Student: The target is a Cellvibrio protein containing a regulator of ribonuclease activity B domain: MEFPNDDDGGLLQMLHEHGIDLTAPMDLEFGVHCPDEATALQIETALQAAGYKAHALYDEGDLEEGEVMTAENEESWPFWAVVVFINMVPEYHEIQRIQAHLNELAGPLGGKSDGWGAVIE

The starting binder is a nanobody: QGQLVESGGGLVQPGGSLRLSCADAGSNFEDDSMAWYRQAPGKERELVARIWSNGRTKYADFVKGRFTISRDNAKSTLYLQMNSLKPEDTAMYYCARFYKYGRWSVEYWGQGTRVTVSA

Predicted structure:
């Protein structure tokens, strides 16, 4: 399989290199970043109305006690999100279509589709 | 055919030490954060320590300076040096690698190595 040279293609390449059968359905998690709880709840409702299995959540982040938020540790900041769970064949164009659709629904409410992932055990 | 393989577990006396290793056969080991988690019987899996690609580390409160997470990018191996072990540290210890995309990741988990601390 050849994968585009972008973030989605890079994740697919990594899954392939780890022996995941990309022709079979798998459980994916799409994330929508939200600025606060109220926005996450509005987006959860909007995505559920559109037929998605969506759940608002608060990620407590990875800052240590007493550590302050800085630009250097931004990936460890706590944040609100809506997670969308989809069992699907992880096909590149469909992954892009889903992220675009999430942005279309969430953008007017202040959310932003900001990636996807999976848990591989 | 990537895989995480933990090793270094075993039976040790209270106050003893162990060094856990986690070998990753996957590519680009140095780009991702990695972590050790543990799970005692009947309990939820919990973070022990995490290390990011830039060397930043985080430890669970119960570690209290007893454990040190480190990585050797040349050997694609993650380590956990565990000192001053206590019976409550008895658990299955799991290695995890987080392939990042924004705030989201593909989480990849090993099968675990058992640590038993008893007199």
């Amino acid at each position: 399989m050849e994968f585009p040279n972008d973030d989605d293609g890079g994740l697919l390449q990594m899954l392939h290199e780890h022996g995941i059968d990309l022709t079979a359905p798998m459980d994916l998690e799409f994330g929508v970043h939200c600025p606060d709880e109220a926005t996450a709840l509005q987006i959860e409702t909007a995505l559920q109305a559109a037929g998605y299995k969506a759940h608002a959540l608060y990620d407590e982040g990875d800052l240590e006690e007493g550590e302050v938020m800085t630009a250097e540790n931004e990936e460890s900041w706590p944040f609100w999100a809506v997670v969308v769970f989809i069992n699907m064949v992880p096909e590149y164009h469909e992954i892009q279509r889903i992220q675009a659709h999430l942005n279309e629904l969430a953008g007017p409410l202040g959310g932003k589709s900001d990636g996807w992932g999976a848990v591989i055990e | 055919q990537g895989q995480l393989v933990e090793s270094g577990g075993g039976l040790v006396q209270p106050g003893g030490s162990l060094r856990l290793s986690c070998a990753d056969a996957g590519s680009n080991f140095e780009d991702d954060s990695m972590a050790w988690y543990r799970q005692a019987p009947g309990k939820e899996r919990e973070l022990v320590a995490r290390i990011w690609s830039n060397g930043r580390t985080k430890y669970a409160d119960f570690v209290k300076g007893r454990f040190t997470i480190s990585r050797d990018n040349a050997k694609s191996t993650l380590y956990l040096q565990m000192n001053s072990l206590k019976p409550e540290d008895t658990a299955m210890y799991y290695c995890a690698r987080f392939y990042k995309y924004g705030r989201w990741s593909v989480e990849y988990w090993g099968q675990g190595t058992r640590v038993t601390v008893s007199a």

Where do they meet?

Tutor: Numbering each chain sequentially, the binder's CDR3 pairs with the target strand running from D114 to I120 and touches a helix bearing L11, M14 and H18. CDR2 faces an acidic target loop around D62. The structures are computed, so read every effect on binding as a prediction rather than a measurement.

Student: Relative to the start, does Y101S with R103H and W104I bind tighter or looser?

Tutor: Tighter, by prediction, so all three carry forward. S101 trades tyrosine's hydrogen bonds to target D8 and Q99 for one to the W116 backbone. H103 packs against target H33 and hydrogen-bonds to D114, while I104 covers less of the sheet than tryptophan. No single swap can take the credit.

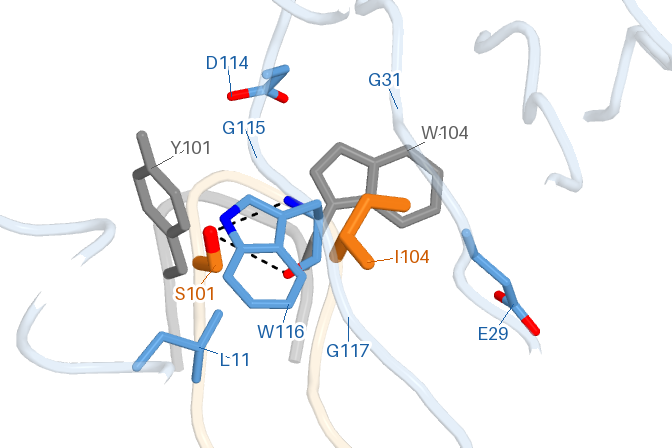
W104I and Y101S near target L11, G31 and W116, with old side chains gray, new ones orange and target residues blue. Dashes in these pictures mark polar contacts in a single prediction; the discussion ignores those that don't recur across predictions.

Student: Is adding K100R and V106I better, worse or the same?

Tutor: Better in the model, making this the best design so far. Where lysine only grazes target E75, R100 forms salt bridges with E74 and E75. I106 keeps valine's contacts with target L11, L15 and G117. The bridges are a plausible cause, though the swaps come together.

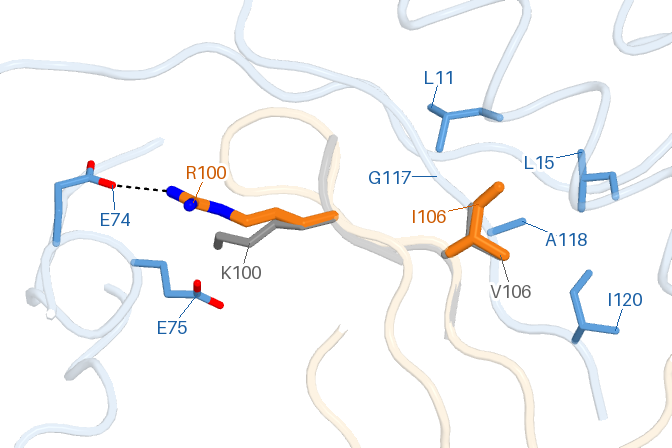
V106I and K100R near target L11, L15, E74 and E75.

Student: Would S101W with E107F make a stronger or weaker binder?

Tutor: Far weaker, as computed. Beforehand, S101 bonds to the target's W116 backbone and E107 pairs with its strand. The variant has no reliable pose, so contacts cannot explain the drop.

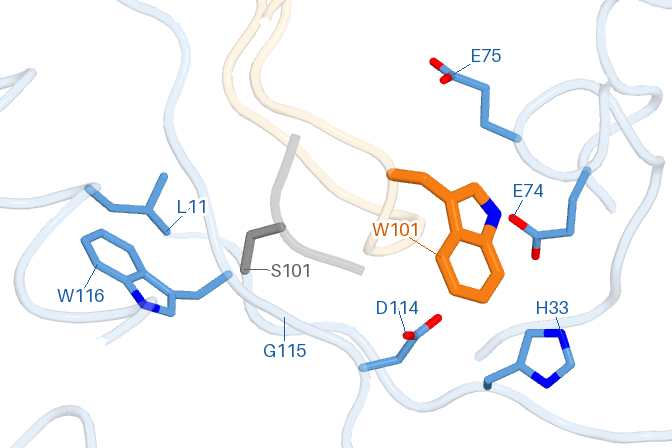
S101W laid onto the earlier pose, near target L11, G115 and W116.

Student: Should I expect H103R to boost binding?

Tutor: No, expect a decline. Arginine reaches the target's W77 backbone but gives up histidine's packing on H33 and side-chain hydrogen bond to D114. The compact ring seems to fit this spot better.

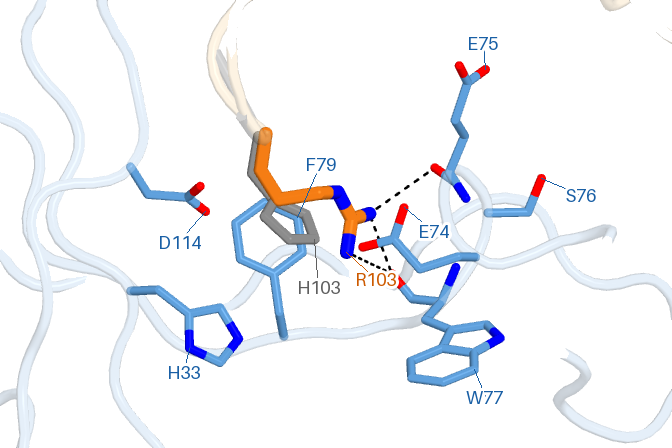
H103R near target H33, W77, F79 and D114.

Student: Is G102K tighter or looser than the best design so far?

Tutor: Looser, by prediction. Glycine lies lightly against target D114 and G115, and lysine merely brushes D7. Binder R100 also loses its bridge to target E75, suggesting that a side chain here unsettles the loop.

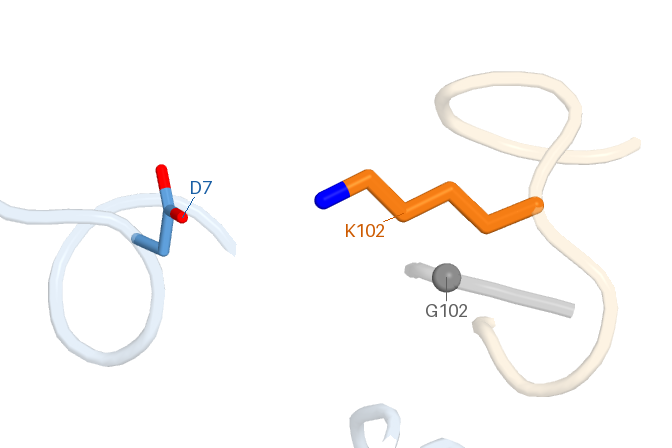
G102K near target D7, with the old binder laid onto the new pose.

Student: Are Y99H, S101F and I104W together better, worse or the same?

Tutor: Worse in the model. H99 touches target L11 and M14 but loses tyrosine's hydrogen bond to H18. F101 adds packing but drops the bond to target W116, and W104 extends to target V83. More bulk need not mean a better fit, though no swap is isolated here.

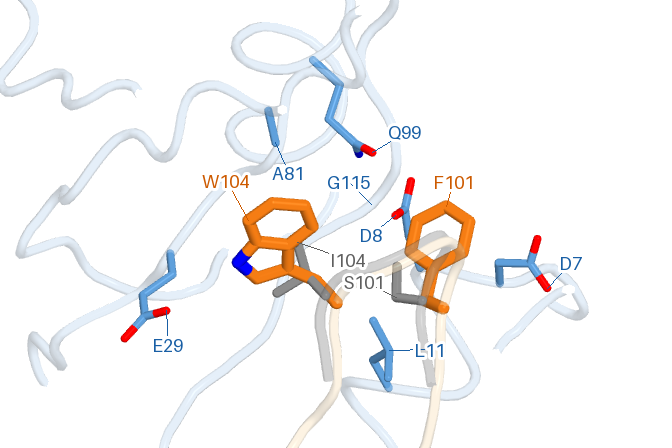
I104W and S101F near target D7, L11, E29 and G115.

Student: Would you call K58V stronger or weaker?

Tutor: Far weaker, as computed. In CDR2, valine still touches target E64 but cannot replace lysine's salt bridge to D62. That charge pair appears to be an important anchor.

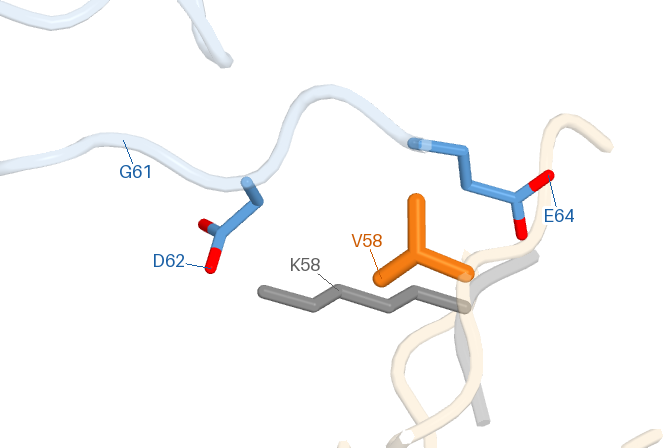
K58V near target G61, D62 and E64.

Student: Should R100K with S101G improve binding?

Tutor: No, expect a steep decline. K100 bridges to target E75 alone, whereas arginine's broader charged group also engages E74. G101 loses the hydrogen bond to target W116 and may make the loop too flexible.

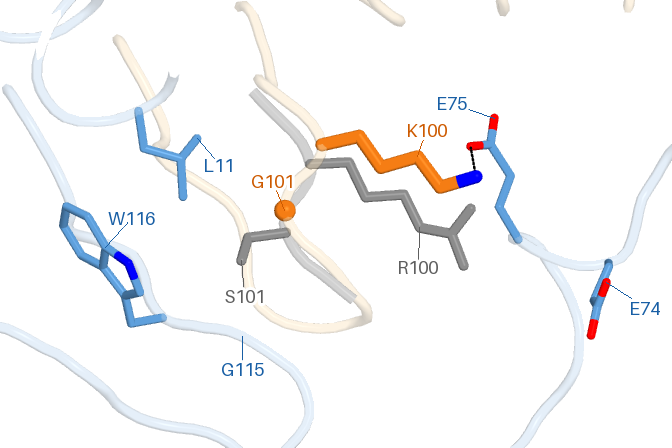
S101G and R100K near target L11, E74, E75 and W116.

Student: Does K58H with H103R bind tighter or looser?

Tutor: Much looser, by prediction. H58, shorter than lysine and mostly neutral, hydrogen-bonds to target E64 but loses the D62 bridge. R103 again gives up target H33 and the side-chain bond to D114, so both loops lose contacts.

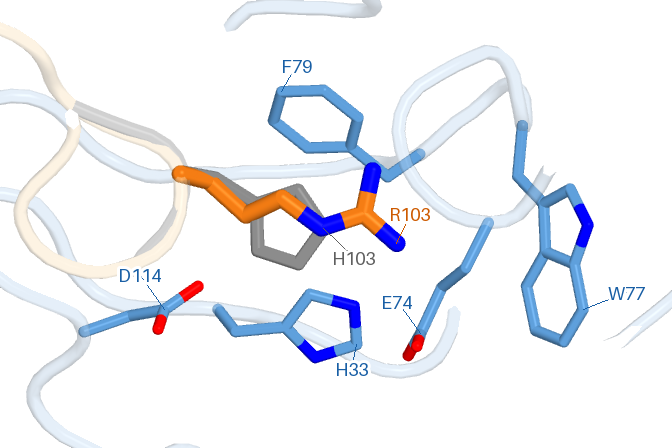
H103R near target H33, F79 and D114.

Student: Is K58H with E107I better, worse or the same?

Tutor: Far worse in the model. The swaps alter the residues that bridge to target D62 and pair with A118 and I120. Without a trustworthy pose, what replaces those contacts is unknown.

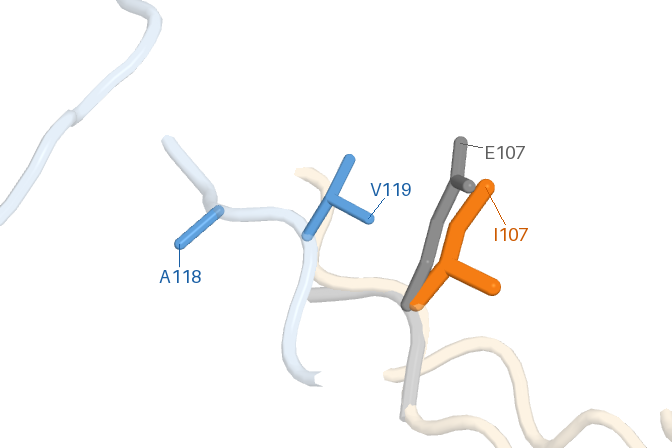
E107I laid onto the earlier pose, near target A118 and V119.

Student: Would S27A, R56E and T57S give a stronger or weaker binder?

Tutor: Far weaker, as computed. E56 loses arginine's salt bridge to target E67 and hydrogen bonds to D62 and S76. In CDR1, A27 loses its hydrogen bonds to target E17, while position 57 stays marginal. Repulsion between E56 and the acidic loop is a likely contributor.

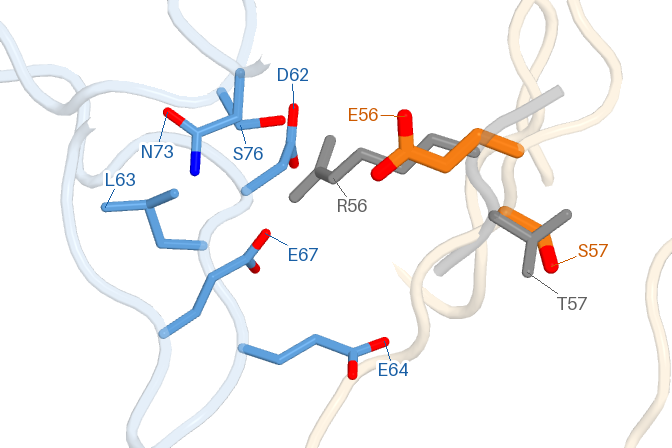
R56E and T57S near target D62, E64, E67 and S76.

Student: Should I expect a boost from S101Y with H103R?

Tutor: No, expect a large decline. Y101 regains hydrogen bonds to target D8 and Q99 at the cost of the one to W116, and R103 loses target H33. The drop exceeds that for H103R alone, suggesting that serine suits position 101 better.

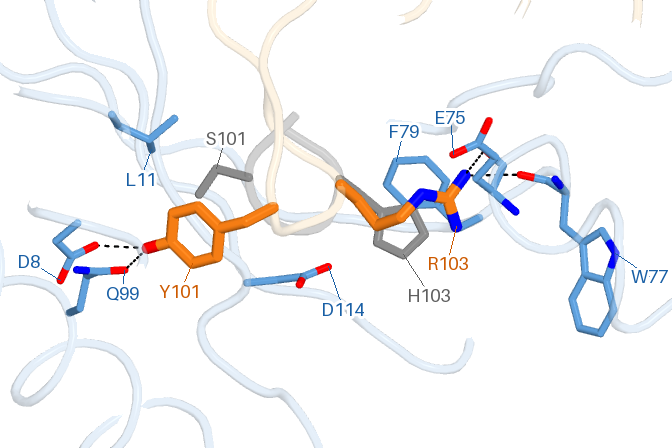
H103R and S101Y near target D8, W77, Q99 and D114.

Student: Is the variant with R56N, H103Q and I106M tighter or looser?

Tutor: Much looser by prediction, and the pose shifts. N56 has no lasting hold on the acidic loop, Q103 keeps only packing against target D114, and M106 retains target L11 and L15 but leaves G117. Binder K58 loses its salt bridge too, so the blame cannot be divided.

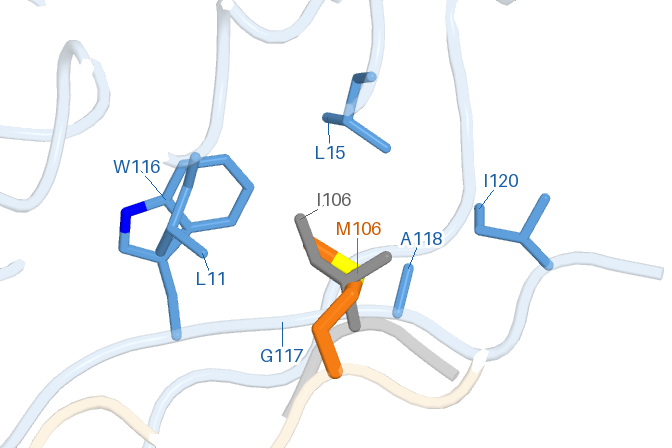
I106M near target L11, L15 and G117.

Student: Is Y99H alone better, worse or the same?

Tutor: Better in the model, and it joins the best design so far. Histidine keeps touching target M14 but loses tyrosine's contacts with H18, while binder Y108 gains packing on M14. The smaller ring may make room for Y108, though the contacts don't fully explain the gain. This swap also appears in an earlier losing step, so a combination can hide a useful change.

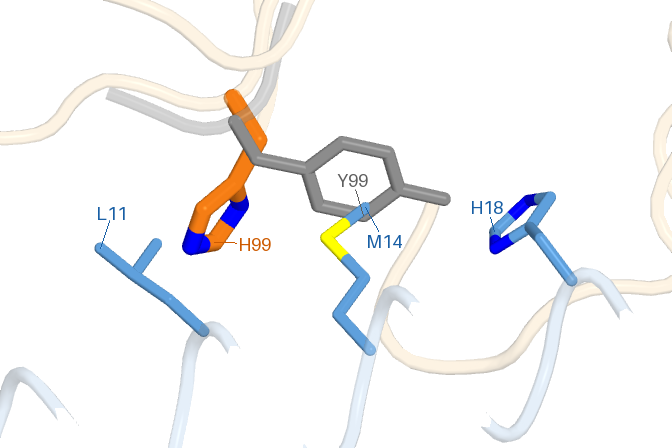
Y99H near target L11, M14 and H18.

Student: Would R56F make that design stronger or weaker?

Tutor: Weaker, as computed. Phenylalanine finds no stable contact in place of arginine's bonds to target D62, E67 and S76. This polar patch seems to offer a hydrophobic ring little.

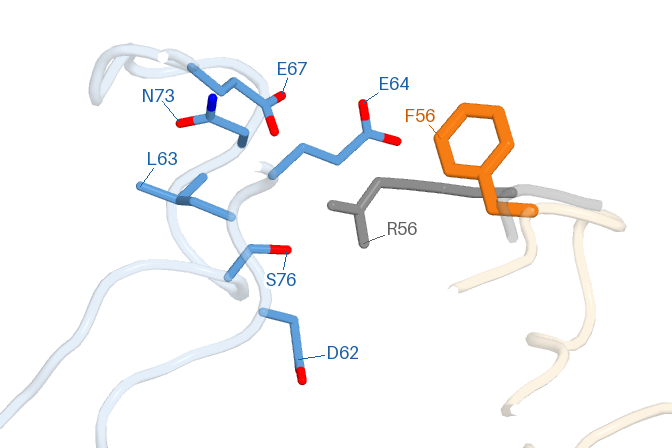
R56F near target D62, E67 and S76.

Student: Should R100H with G102A boost binding?

Tutor: No, expect a sharp decline. H100 lets go of target E74 and E75. A102 presses on target D114, which glycine only skims, and binder H103 loses its backbone bonds to that residue. Lost charge and crowding may both contribute.

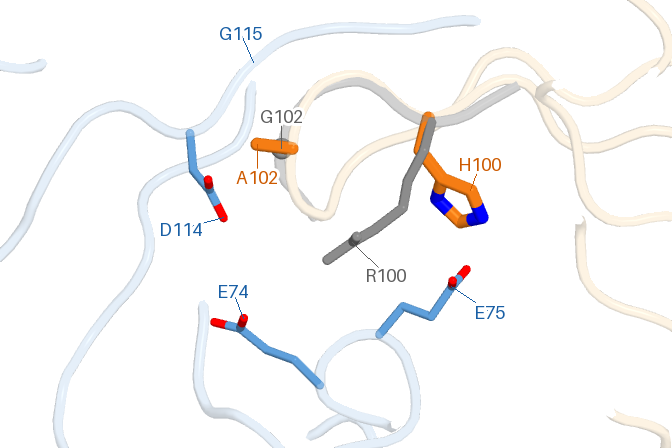
G102A and R100H near target E74, E75, D114 and G115.

Student: Is S101F tighter or looser than the best design so far?

Tutor: Looser, by prediction. Phenylalanine spreads over target D7, L11, G115 and W116 but has no hydroxyl to bond with the W116 backbone. That bond appears to be worth more than the added packing.

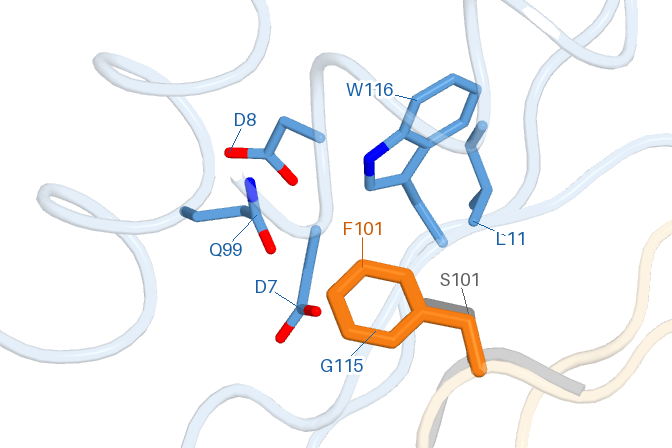
S101F near target D7, L11, G115 and W116.

Student: Is S27N better, worse or the same?

Tutor: About the same in the model, so serine stays. Its hydrogen bond to target E17 gives way to a glancing contact, suggesting that this bond contributes little.

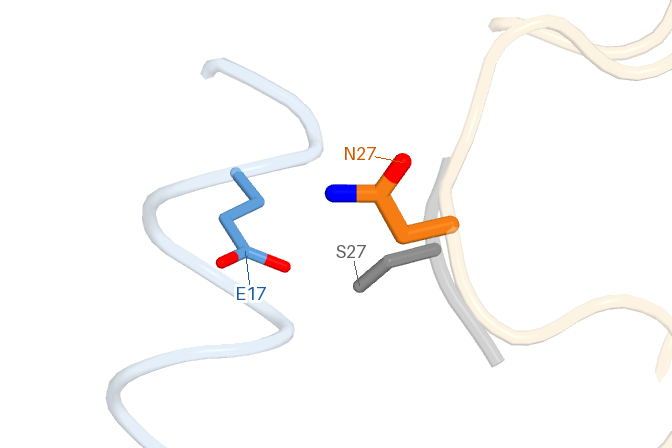
S27N near target E17.

Student: Would R100K, S101G and H103R together be stronger or weaker?

Tutor: Far weaker, as computed. K100 loses the bridge to target E74, G101 the bond to target W116, and R103 the packing on target H33 and some bonding to D114. Together these losses probably loosen the grip of CDR3.

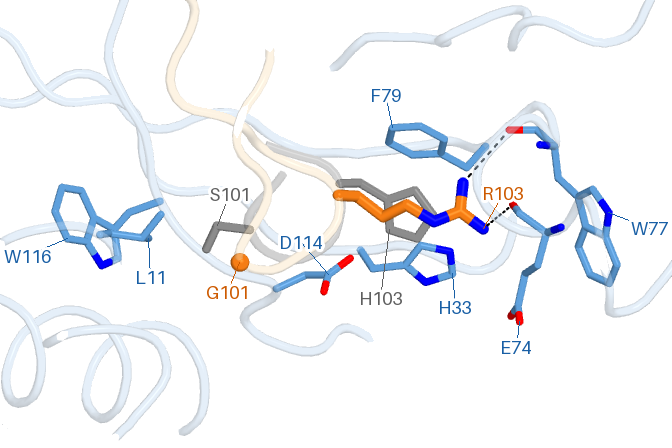
H103R and S101G near target L11, H33, D114 and W116.

Student: Which design comes out best overall?

Tutor: The one carrying Y99H, K100R, Y101S, R103H, W104I and V106I, predicted to bind far better than the start: QGQLVESGGGLVQPGGSLRLSCADAGSNFEDDSMAWYRQAPGKERELVARIWSNGRTKYADFVKGRFTISRDNAKSTLYLQMNSLKPEDTAMYYCARFHRSGHISIEYWGQGTRVTVSA

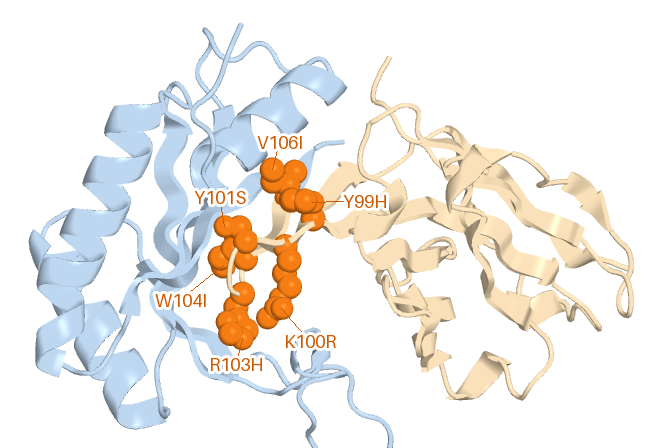
The final complex, with the target pale blue, the binder pale orange and side chains that differ from the start as orange spheres.

Student: So what does this target want from a binder?

Tutor: In the final, confidently modeled interface, the predictions favor long, positive side chains facing acidic ones: binder R50 and K58 at target D62, binder R56 at target E67, and binder R100 at target E74.

In CDR3 they favor compact residues: H99 against target M14, S101 bonding to the target's W116 backbone, glycine at 102, and H103 between target H33, F79 and D114. Hydrophobic I104 and I106 cover the target's sheet and helix, though neither swap is tested alone. The backbones of binder S105, E107 and W109 pair with the target strand at A118 and I120.

The predictions argue against removing positive charge at binder positions 56, 58 or 100, placing an aromatic ring or glycine at 101, adding a side chain at 102, or returning to arginine at 103.